Biochemist: The target is the single-stranded DNA-binding protein from Clostridia, possibly one domain of it: MLNKSILMGRLTADAETKTFDEKKRVSKFTLAVDRDYIDKEGNRDTDFIQIVAWNLPEKFIAKYLKKGELVAAEGRLQTRKYEKEEIHYVTELYADSVHPTNFKKNE
The starting design is a nanobody, numbered straight along its chain: QVQLQESGGGLVQAGGSLRLSCAASGQTLNLDIMGWFRQAPGKEREFVALIVLVIGKAYYADSVQGRFTISRDNAETTVYLQMNSLKPEDTAVYYCAAVTLESMPSLSEIDYWGQGTQVTVSS

This is the structural model for those sequences.
Amino acid sequence: MLNKSILMGRLTADAETKTFDEKKRVSKFTLAVDRDYIDKEGNRDTDFIQIVAWNLPEKFIAKYLKKGELVAAEGRLQTRKYEKEEIHYVTELYADSVHPTNFKKNE
Amino acid sequence: QVQLQESGGGLVQAGGSLRLSCAASGQTLNLDIMGWFRQAPGKEREFVALIVLVIGKAYYADSVQGRFTISRDNAETTVYLQMNSLKPEDTAVYYCAAVTLESMPSLSEIDYWGQGTQVTVSS
Repeated sequence: MLNKSILMGRLTADAETKTFDEKKRVSKFTLAVDRDYIDKEGNRDTDFIQIVAWNLPEKFIAKYLKKGELVAAEGRLQTRKYEKEEIHYVTELYADSVHPTNFKKNE
Repeated sequence: QVQLQESGGGLVQAGGSLRLSCAASGQTLNLDIMGWFRQAPGKEREFVALIVLVIGKAYYADSVQGRFTISRDNAETTVYLQMNSLKPEDTAVYYCAAVTLESMPSLSEIDYWGQGTQVTVSS
């Protein structure tokens, strides 16, 4: 069935990555996505969206998936659960692609 | 805690097939990824295959792509490795592995290991 999400936000911390071989790895990070409006008190609310991405290149992660970096991600929303005293449900974006917004020089 | 138990190893002739199983027990709700690594004598443990349990997406090492198939039974938190067209170089101890995404960052890449099962492929 149709399930697609596209969002842009800033990393709240450096991405965490588990590497299984030279080509296979999984990265997890959270994007802070500011809402489009300011409320009556002058505050802008933020949504914190967890992202899971497979097989991003190591150099891409090192350059662009650092705390504060602005990136766009697109993919499918998937729920999972985990137990820590009680069952918790988490909705994550399983990214098909992650795009930098500020290209950096290769040095 | 999670315990992983492999089965299905053994001796087989080149060109033959084996099916490995790994059953998880304990706090299995938290497992996100399961799969297989292997270690031949005198070599480092190497990645073979992984499957993302919630979506069933599989990933394979280049050396086994097209010959090995990983699959899952989520009702019992069990994964299988169907190994076809076996070669002598596939001879190794095969270890079941499991990963929890909630443990990131963690001290190691793999959160749980099985005890291993021997696969021997004779020429």
Every structure and every verdict on binding here is computed, and nothing has been measured. The first mutant is D32T, in CDR1, which trades an acidic side chain for a small, neutral, polar one. What happens?

Structural biologist: Predicted affinity falls sharply. In the starting design, D32 lies near the target's R80 with only slight contact. With T32, the prediction no longer settles on a trustworthy binding pose, so there are no new contacts to read. A likely reason is the lost negative charge beside a positively charged arginine. The starting design remains the template.

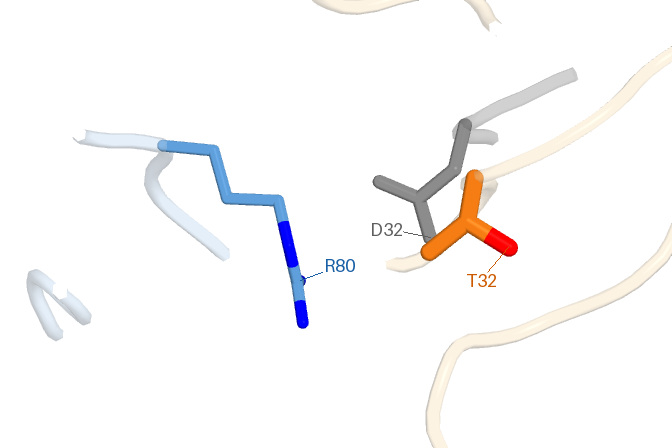
Close-up of D32T, with the old side chain in gray, the new one in orange and the target's R80 in blue. Each close-up shows one of several predicted models, with close polar atoms joined by dashes; the text counts only contacts that most of the models share.

Biochemist: Next is a double mutant in CDR3, L101E/D111T. One mutation puts an acid where a greasy side chain was, and the other removes an acid. How does it compare with the template?

Structural biologist: It does far worse, with a large drop in predicted affinity. In the template, the backbone of L101 hydrogen-bonds to the target's K28, and D111 forms a salt bridge with the target's K18. The mutant has no reliable pose. T111 cannot keep that salt bridge, which may contribute, but the two mutations came together and can't be told apart. The template is unchanged.

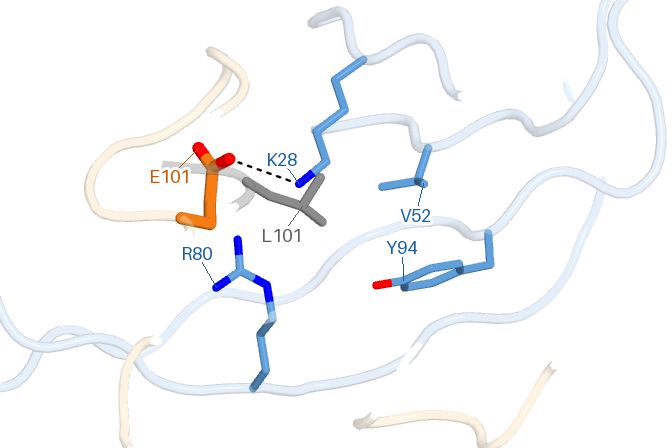
Close-up of L101E, with the target's K28, V52, R80 and Y94.

Biochemist: Now L31I/T100S. The first mutation reshapes a greasy side chain in CDR1, and the second trims a methyl group from a CDR3 hydroxyl residue. Which way does this one go?

Structural biologist: Predicted affinity rises. The contacts explain little of it: residue 31 has no lasting contact with the target before or after, and residue 100 only grazes K18 in both versions. Elsewhere, the binder's S103 gains a hydrogen bond to K18, while N30 loses its contact with the target's Y82. Neither mutation can be credited alone. Both I31 and S100 enter the template.

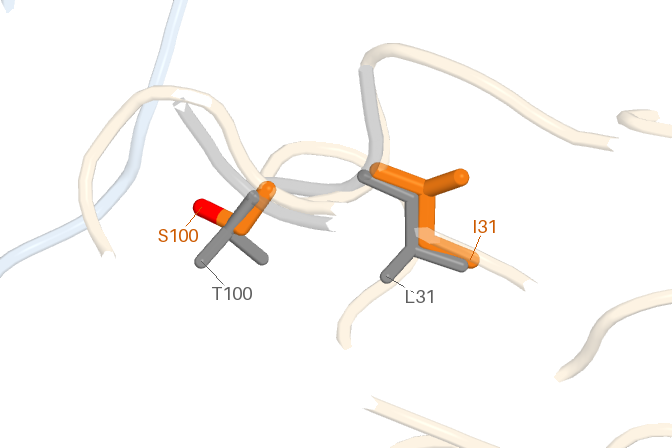
Close-up of L31I/T100S, where no target residue is close enough to be drawn.

Biochemist: Staying at that CDR3 position, S100N swaps the small hydroxyl for a larger amide. Does that matter?

Structural biologist: Hardly; predicted affinity stays about level. N100 touches the target's K18 as lightly as S100 did. The S103 side chain loses its hydrogen bond to K18, without a visible cost. A position at the fringe of the interface probably has little say in the predicted affinity. The template keeps S100.

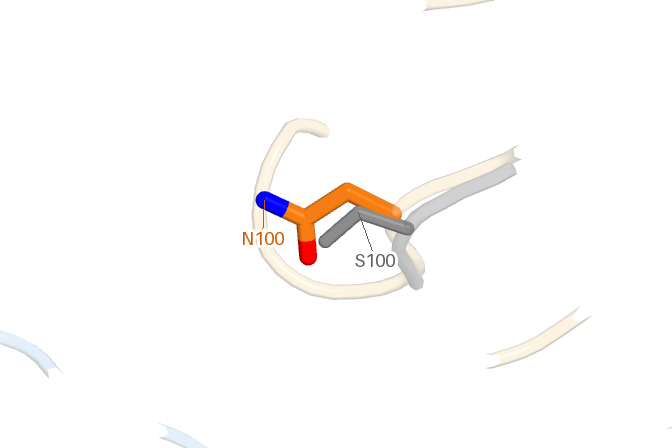
Close-up of S100N, where no target residue is close enough to be drawn.

Biochemist: E102Q, also in CDR3, keeps the size and polarity of the side chain but removes its charge. What is the result?

Structural biologist: There is no real change in predicted affinity. E102 forms salt bridges with the target's K28 and R80 and lies against R80 and Y82. Q102 gives up the salt bridges, but hydrogen-bonds to R80 and stays against Y82. That remaining polar contact may make up for the lost charge. E102 stays in the template.

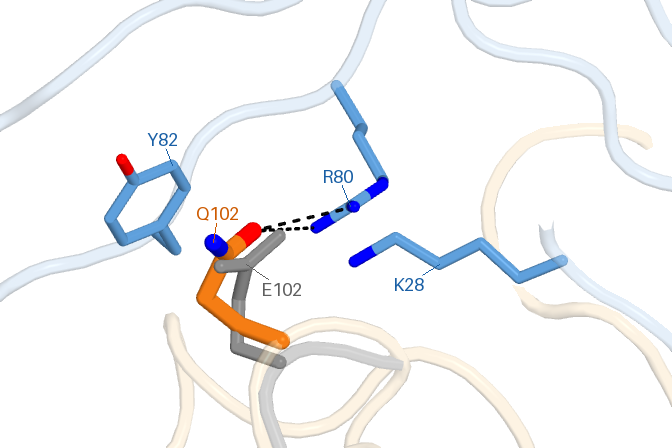
Close-up of E102Q, with the target's K28, R80 and Y82.

Biochemist: In CDR2, L50W replaces a medium-sized greasy side chain with a large aromatic one. Does the extra surface help?

Structural biologist: No, predicted affinity decreases by a wide margin. L50 rests against the target's F20 in the template, and with W50 the model finds no dependable pose. Tryptophan is much bulkier than leucine, so it probably doesn't fit here. The template keeps L50.

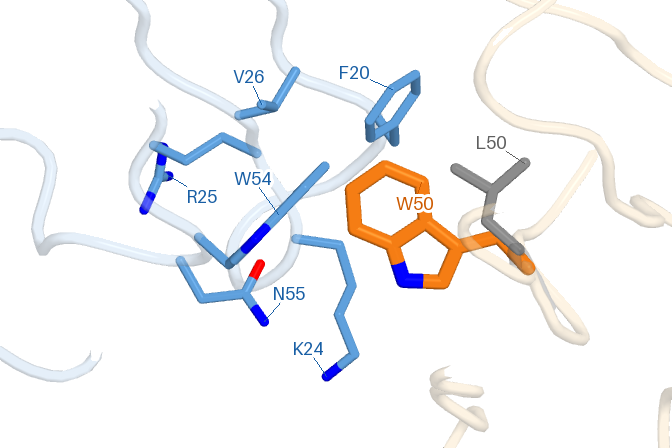
Close-up of L50W, with the target's F20, K24, R25, V26, W54 and N55.

Biochemist: V52I/L101I pairs two mild changes, one in CDR2 and one in CDR3. Both positions stay greasy. How does the mutant fare?

Structural biologist: Much worse than the template in predicted affinity, mild as the changes look. V52 sits against the target's W54, while L101 touches R80 and makes its backbone hydrogen bond to K28. The mutant loses any convincing pose. The contacts don't say why, or which mutation is responsible, so V52 and L101 both stay.

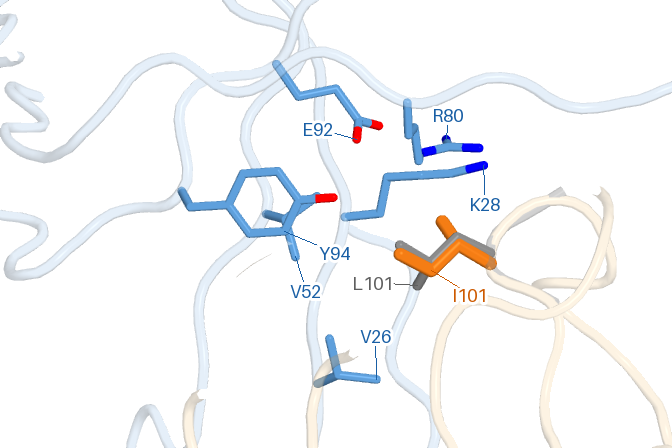
Close-up of L101I, with the target's V26, K28, V52, R80, E92 and Y94.

Biochemist: P105K/L107Q brings two polar side chains into CDR3, one of them positively charged. What do the predictions say?

Structural biologist: Predicted affinity increases. P105 only touches the target's E16, whereas K105 keeps that contact and adds a salt bridge. Opposite charges meeting is a plausible reason for the gain. Residue 107 has no steady contact in either version, though its share can't be ruled out. Around them, M104 reaches the target's V26 and the S103 backbone bonds to K18, while V99 and the E109 backbone each lose a contact with K18. K105 and Q107 join the template.

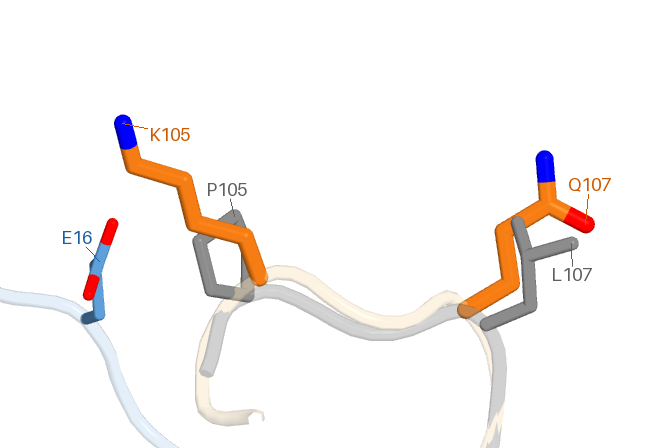
Close-up of P105K/L107Q, with the target's E16.

Biochemist: L101I returns, this time with E102K, which reverses the charge at its position. What does L101I/E102K do?

Structural biologist: Predicted affinity drops steeply. I101 keeps the backbone hydrogen bond to the target's K28, but touches V52 instead of R80. K102 loses both salt bridges, to K28 and R80, and keeps only contact with Y82 and a backbone hydrogen bond to K28. Placing a positive charge near two others is a likely problem, although L101I may share the blame. The template stands.

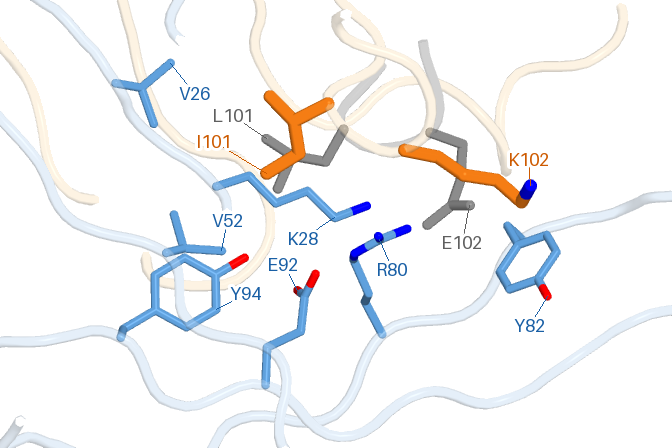
Close-up of L101I/E102K, with the target's V26, K28, V52, R80, Y82, E92 and Y94.

Biochemist: I33V/L101R shortens a greasy side chain in CDR1 and puts a long, positively charged one in CDR3. Is that tolerated?

Structural biologist: It isn't; the loss in predicted affinity is large. V33 still touches the target's W54, as I33 did. R101 loses the backbone hydrogen bond to K28 and lies against Y82 and R80, whose charge matches its own. That repulsion is the more obvious suspect, but the pair was not separated. E102 also loses its salt bridge with K28, even as D32 gains one. Nothing is carried forward.

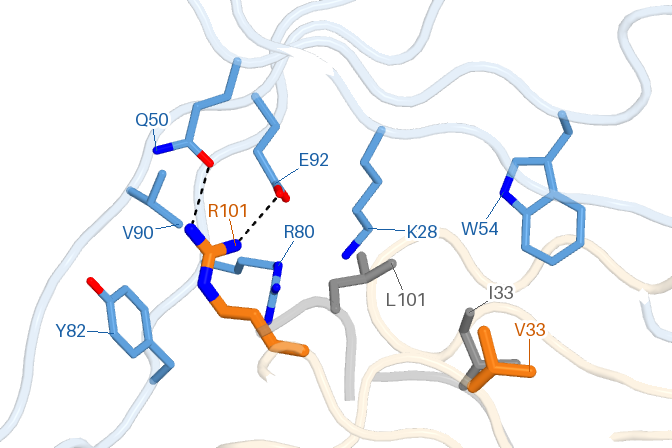
Close-up of I33V/L101R, with the target's K28, Q50, W54, R80, Y82, V90 and E92.

Biochemist: S108D adds an acid late in CDR3. Does the new charge find a use?

Structural biologist: Apparently not, since predicted affinity is essentially unchanged. Position 108 meets the target's K18 through a backbone hydrogen bond, and D108 makes the same one. A contact made by the backbone need not depend on the side chain, which fits the flat result. S108 stays.

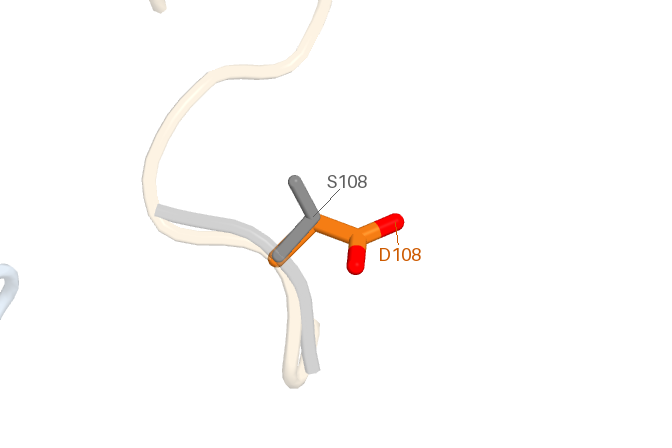
Close-up of S108D, where no target residue is close enough to be drawn.

Biochemist: Two more CDR3 serines change in S103Q/S106A: one becomes a longer amide, the other loses its hydroxyl. What follows?

Structural biologist: Predicted affinity barely moves. S103 bonds to the target's K18 through both backbone and side chain, and Q103 keeps only the backbone bond. A106 loses the hydrogen bond that S106 made to K18 and is left with a faint contact. K18 has several other binder partners, which may cushion these losses. The template keeps both serines.

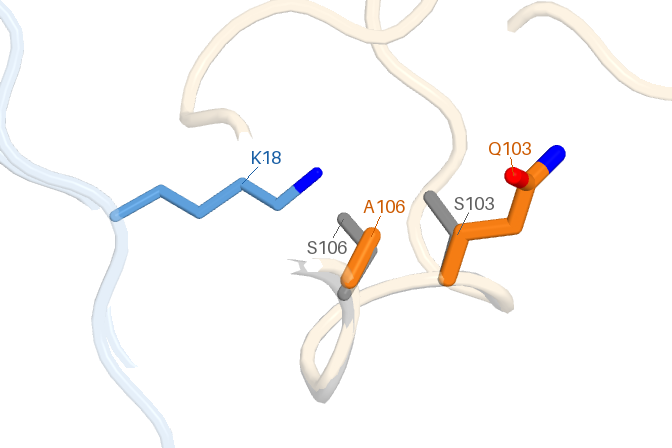
Close-up of S103Q/S106A, with the target's K18.

Biochemist: D32S/K105Y removes the CDR1 acid again and exchanges the CDR3 lysine for a large aromatic. Where does that land?

Structural biologist: Far below the template in predicted affinity. S32 has no lasting contact, so the salt bridge between D32 and the target's R80 is gone. Y105 loses the salt bridge with E16 yet gains plenty: contact with E16, V26, K28 and V52, and hydrogen bonds to T17 and E92. More contacts at one position clearly don't guarantee a better prediction. The lost charges may matter more, but the mutations can't be judged separately. D32 and K105 remain.

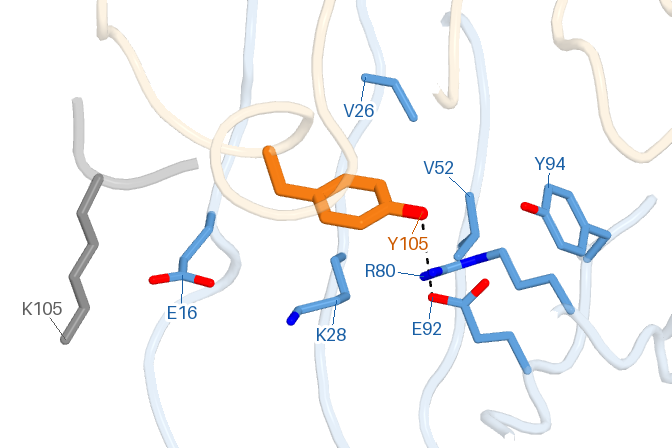
Close-up of K105Y, with the old binder laid onto the new pose and the target's E16, V26, K28, V52, R80, E92 and Y94.

Biochemist: E109L turns a CDR3 acid into a greasy side chain. Does the interface miss the acid?

Structural biologist: Not noticeably: predicted affinity is about the same. E109 lies along the target's K18 and its side chain hydrogen-bonds to the backbone of T19. L109 loses that bond, but touches both K18 and F20 and gains a backbone hydrogen bond to K18. Greasy contact with F20 may offset the lost polar one. The template keeps E109.

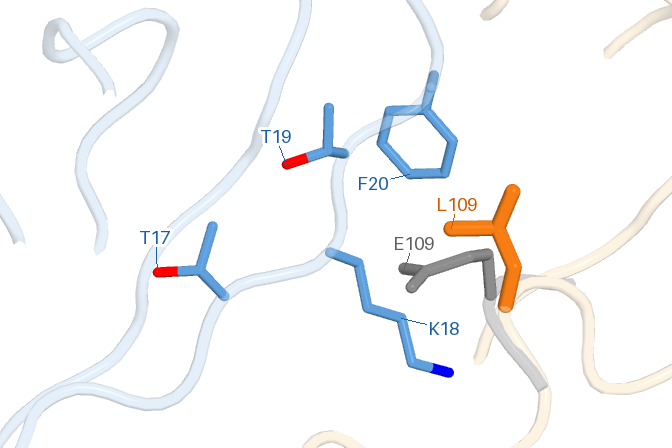
Close-up of E109L, with the target's T17, K18, T19 and F20.

Biochemist: L50I/L101Q makes a subtle change of shape in CDR2 and a polar swap in CDR3. What is the verdict?

Structural biologist: Predicted affinity falls heavily. I50 still touches the target's F20 and adds W54. Q101 gives up the backbone hydrogen bond to K28, though it bonds to R80 and lies against R80 and Y82. Meanwhile E102 loses its salt bridges with both K28 and R80, a plausible source of the drop. Which mutation brings this about is unclear, and both leucines stay.

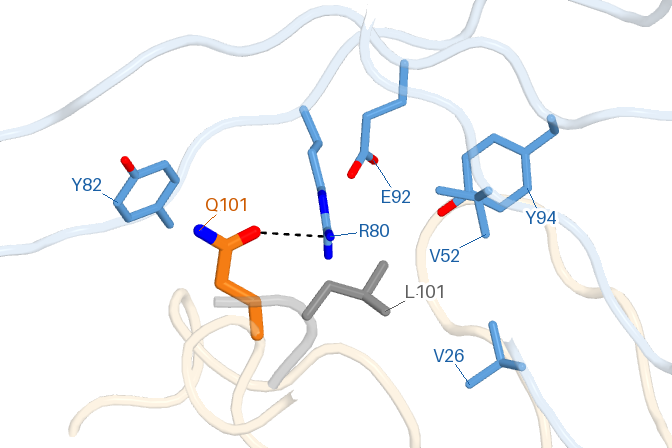
Close-up of L101Q, with the target's V26, V52, R80, Y82, E92 and Y94.

Biochemist: S103E places an acid in CDR3, near the target's K18. Does it pay off?

Structural biologist: Predicted affinity shows no meaningful shift. E103 keeps the backbone hydrogen bond to K18 but loses the one from the side chain, and no salt bridge appears in its place. The surviving backbone bond may be what counts here. S103 stays.

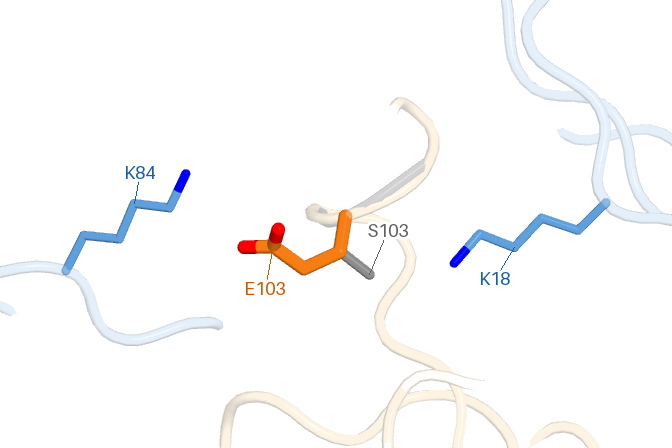
Close-up of S103E, with the target's K18 and K84.

Biochemist: K105R swaps one positively charged side chain for another in CDR3. Does the choice matter?

Structural biologist: Seemingly not, as predicted affinity holds steady. R105 touches the target's E16 and forms the same salt bridge as K105. The shared positive charge is the likely reason the two are interchangeable. The template keeps K105.

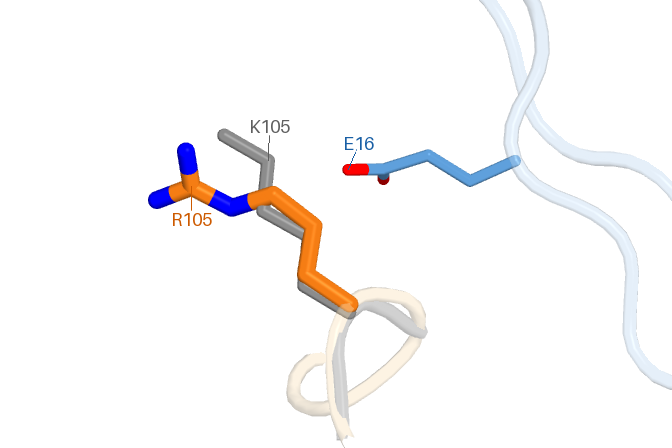
Close-up of K105R, with the target's E16.

Biochemist: V52D puts an acid in the middle of CDR2, in place of a small greasy side chain. What comes of it?

Structural biologist: Predicted affinity goes up, and here a single mutation accounts for it. V52 only touches the target's W54. D52 contacts both W54 and Y94 and hydrogen-bonds to each, which probably explains the gain. Nearby, V54 now touches the target's R80 and Y94, while the S103 side chain loses its bond to K18. D52 enters the template.

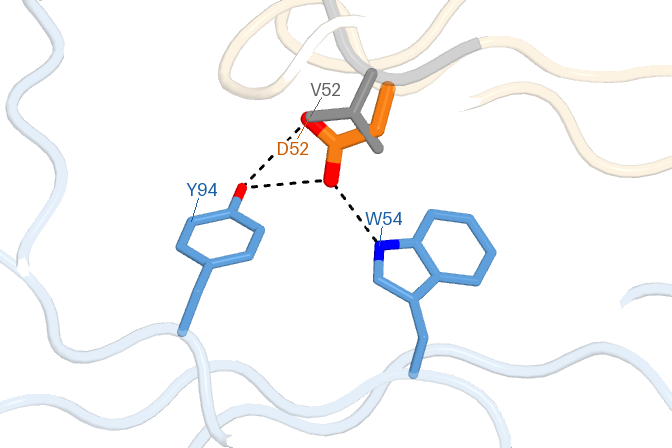
Close-up of V52D, with the target's W54 and Y94.

Biochemist: D52I/I55A tests that position again, with a greasy side chain, and cuts back a second CDR2 residue. How does it do?

Structural biologist: Predicted affinity declines severely. I52 keeps contact with the target's W54 but loses Y94 and both hydrogen bonds. A55 barely reaches Q78, where I55 had covered Q78 and Y94. Both changes strip contact from Y94, a likely cause, though their shares can't be divided. D52 and I55 stay.

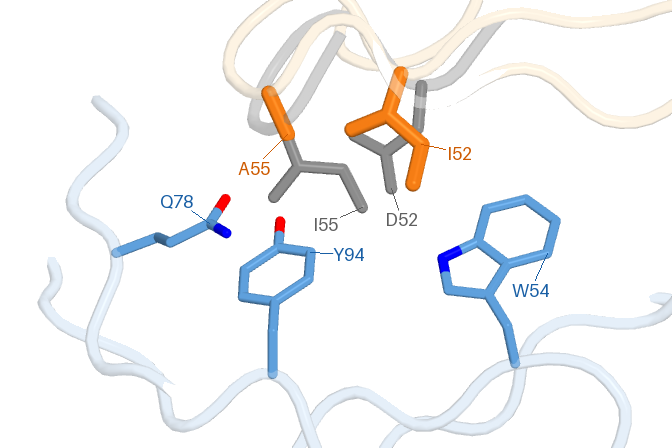
Close-up of D52I/I55A, with the target's W54, Q78 and Y94.

Biochemist: So which design finishes on top?

Structural biologist: The template as it now stands, carrying L31I, V52D, T100S, P105K and L107Q. Its predicted affinity is far above that of the starting design.
The final sequence is: QVQLQESGGGLVQAGGSLRLSCAASGQTLNIDIMGWFRQAPGKEREFVALIDLVIGKAYYADSVQGRFTISRDNAETTVYLQMNSLKPEDTAVYYCAAVSLESMKSQSEIDYWGQGTQVTVSS

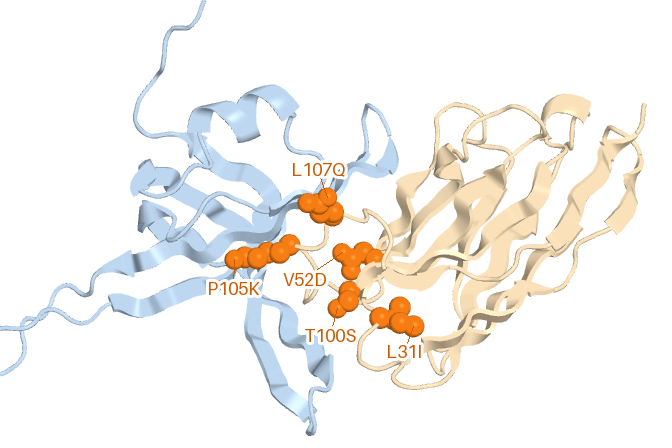
The whole final complex, with the target in pale blue, the binder in pale orange and the side chains that differ from the start as orange spheres.

Biochemist: What, then, does this target want from a binder?

Structural biologist: The predictions favor matching its charges. The target's K28 and R80 call for acids: keep D32, since both replacements fare far worse, one of them on its own. At position 102, glutamine serves as well as glutamate, but lysine looks risky, with the caveat that it was tried only alongside L101I. The target's E16 favors a positive charge at 105, where lysine and arginine do equally well.

The target's F20 wants greasy neighbors of the right size. Binder residues F37, F47, L50, V99 and I110 all gather there, and L50 should not become tryptophan. By W54 and Y94, aspartate at 52 is the best-supported choice, with I33, I55 and Y59 beside it. Leucine at 101 also seems worth keeping: glutamate, isoleucine, arginine and glutamine all accompany large predicted losses, though never as lone mutations.

Around the target's K18 there is more freedom. Positions 100, 103, 108 and 109 each accept a substitution with little predicted effect, so they suit changes made for other reasons. D111, which forms a salt bridge with K18, is safer left alone, as its one replacement came in a failing pair. Above all, avoid positive charge facing K28 and R80, oversized side chains against F20, and the assumption that more contacts mean a higher predicted affinity.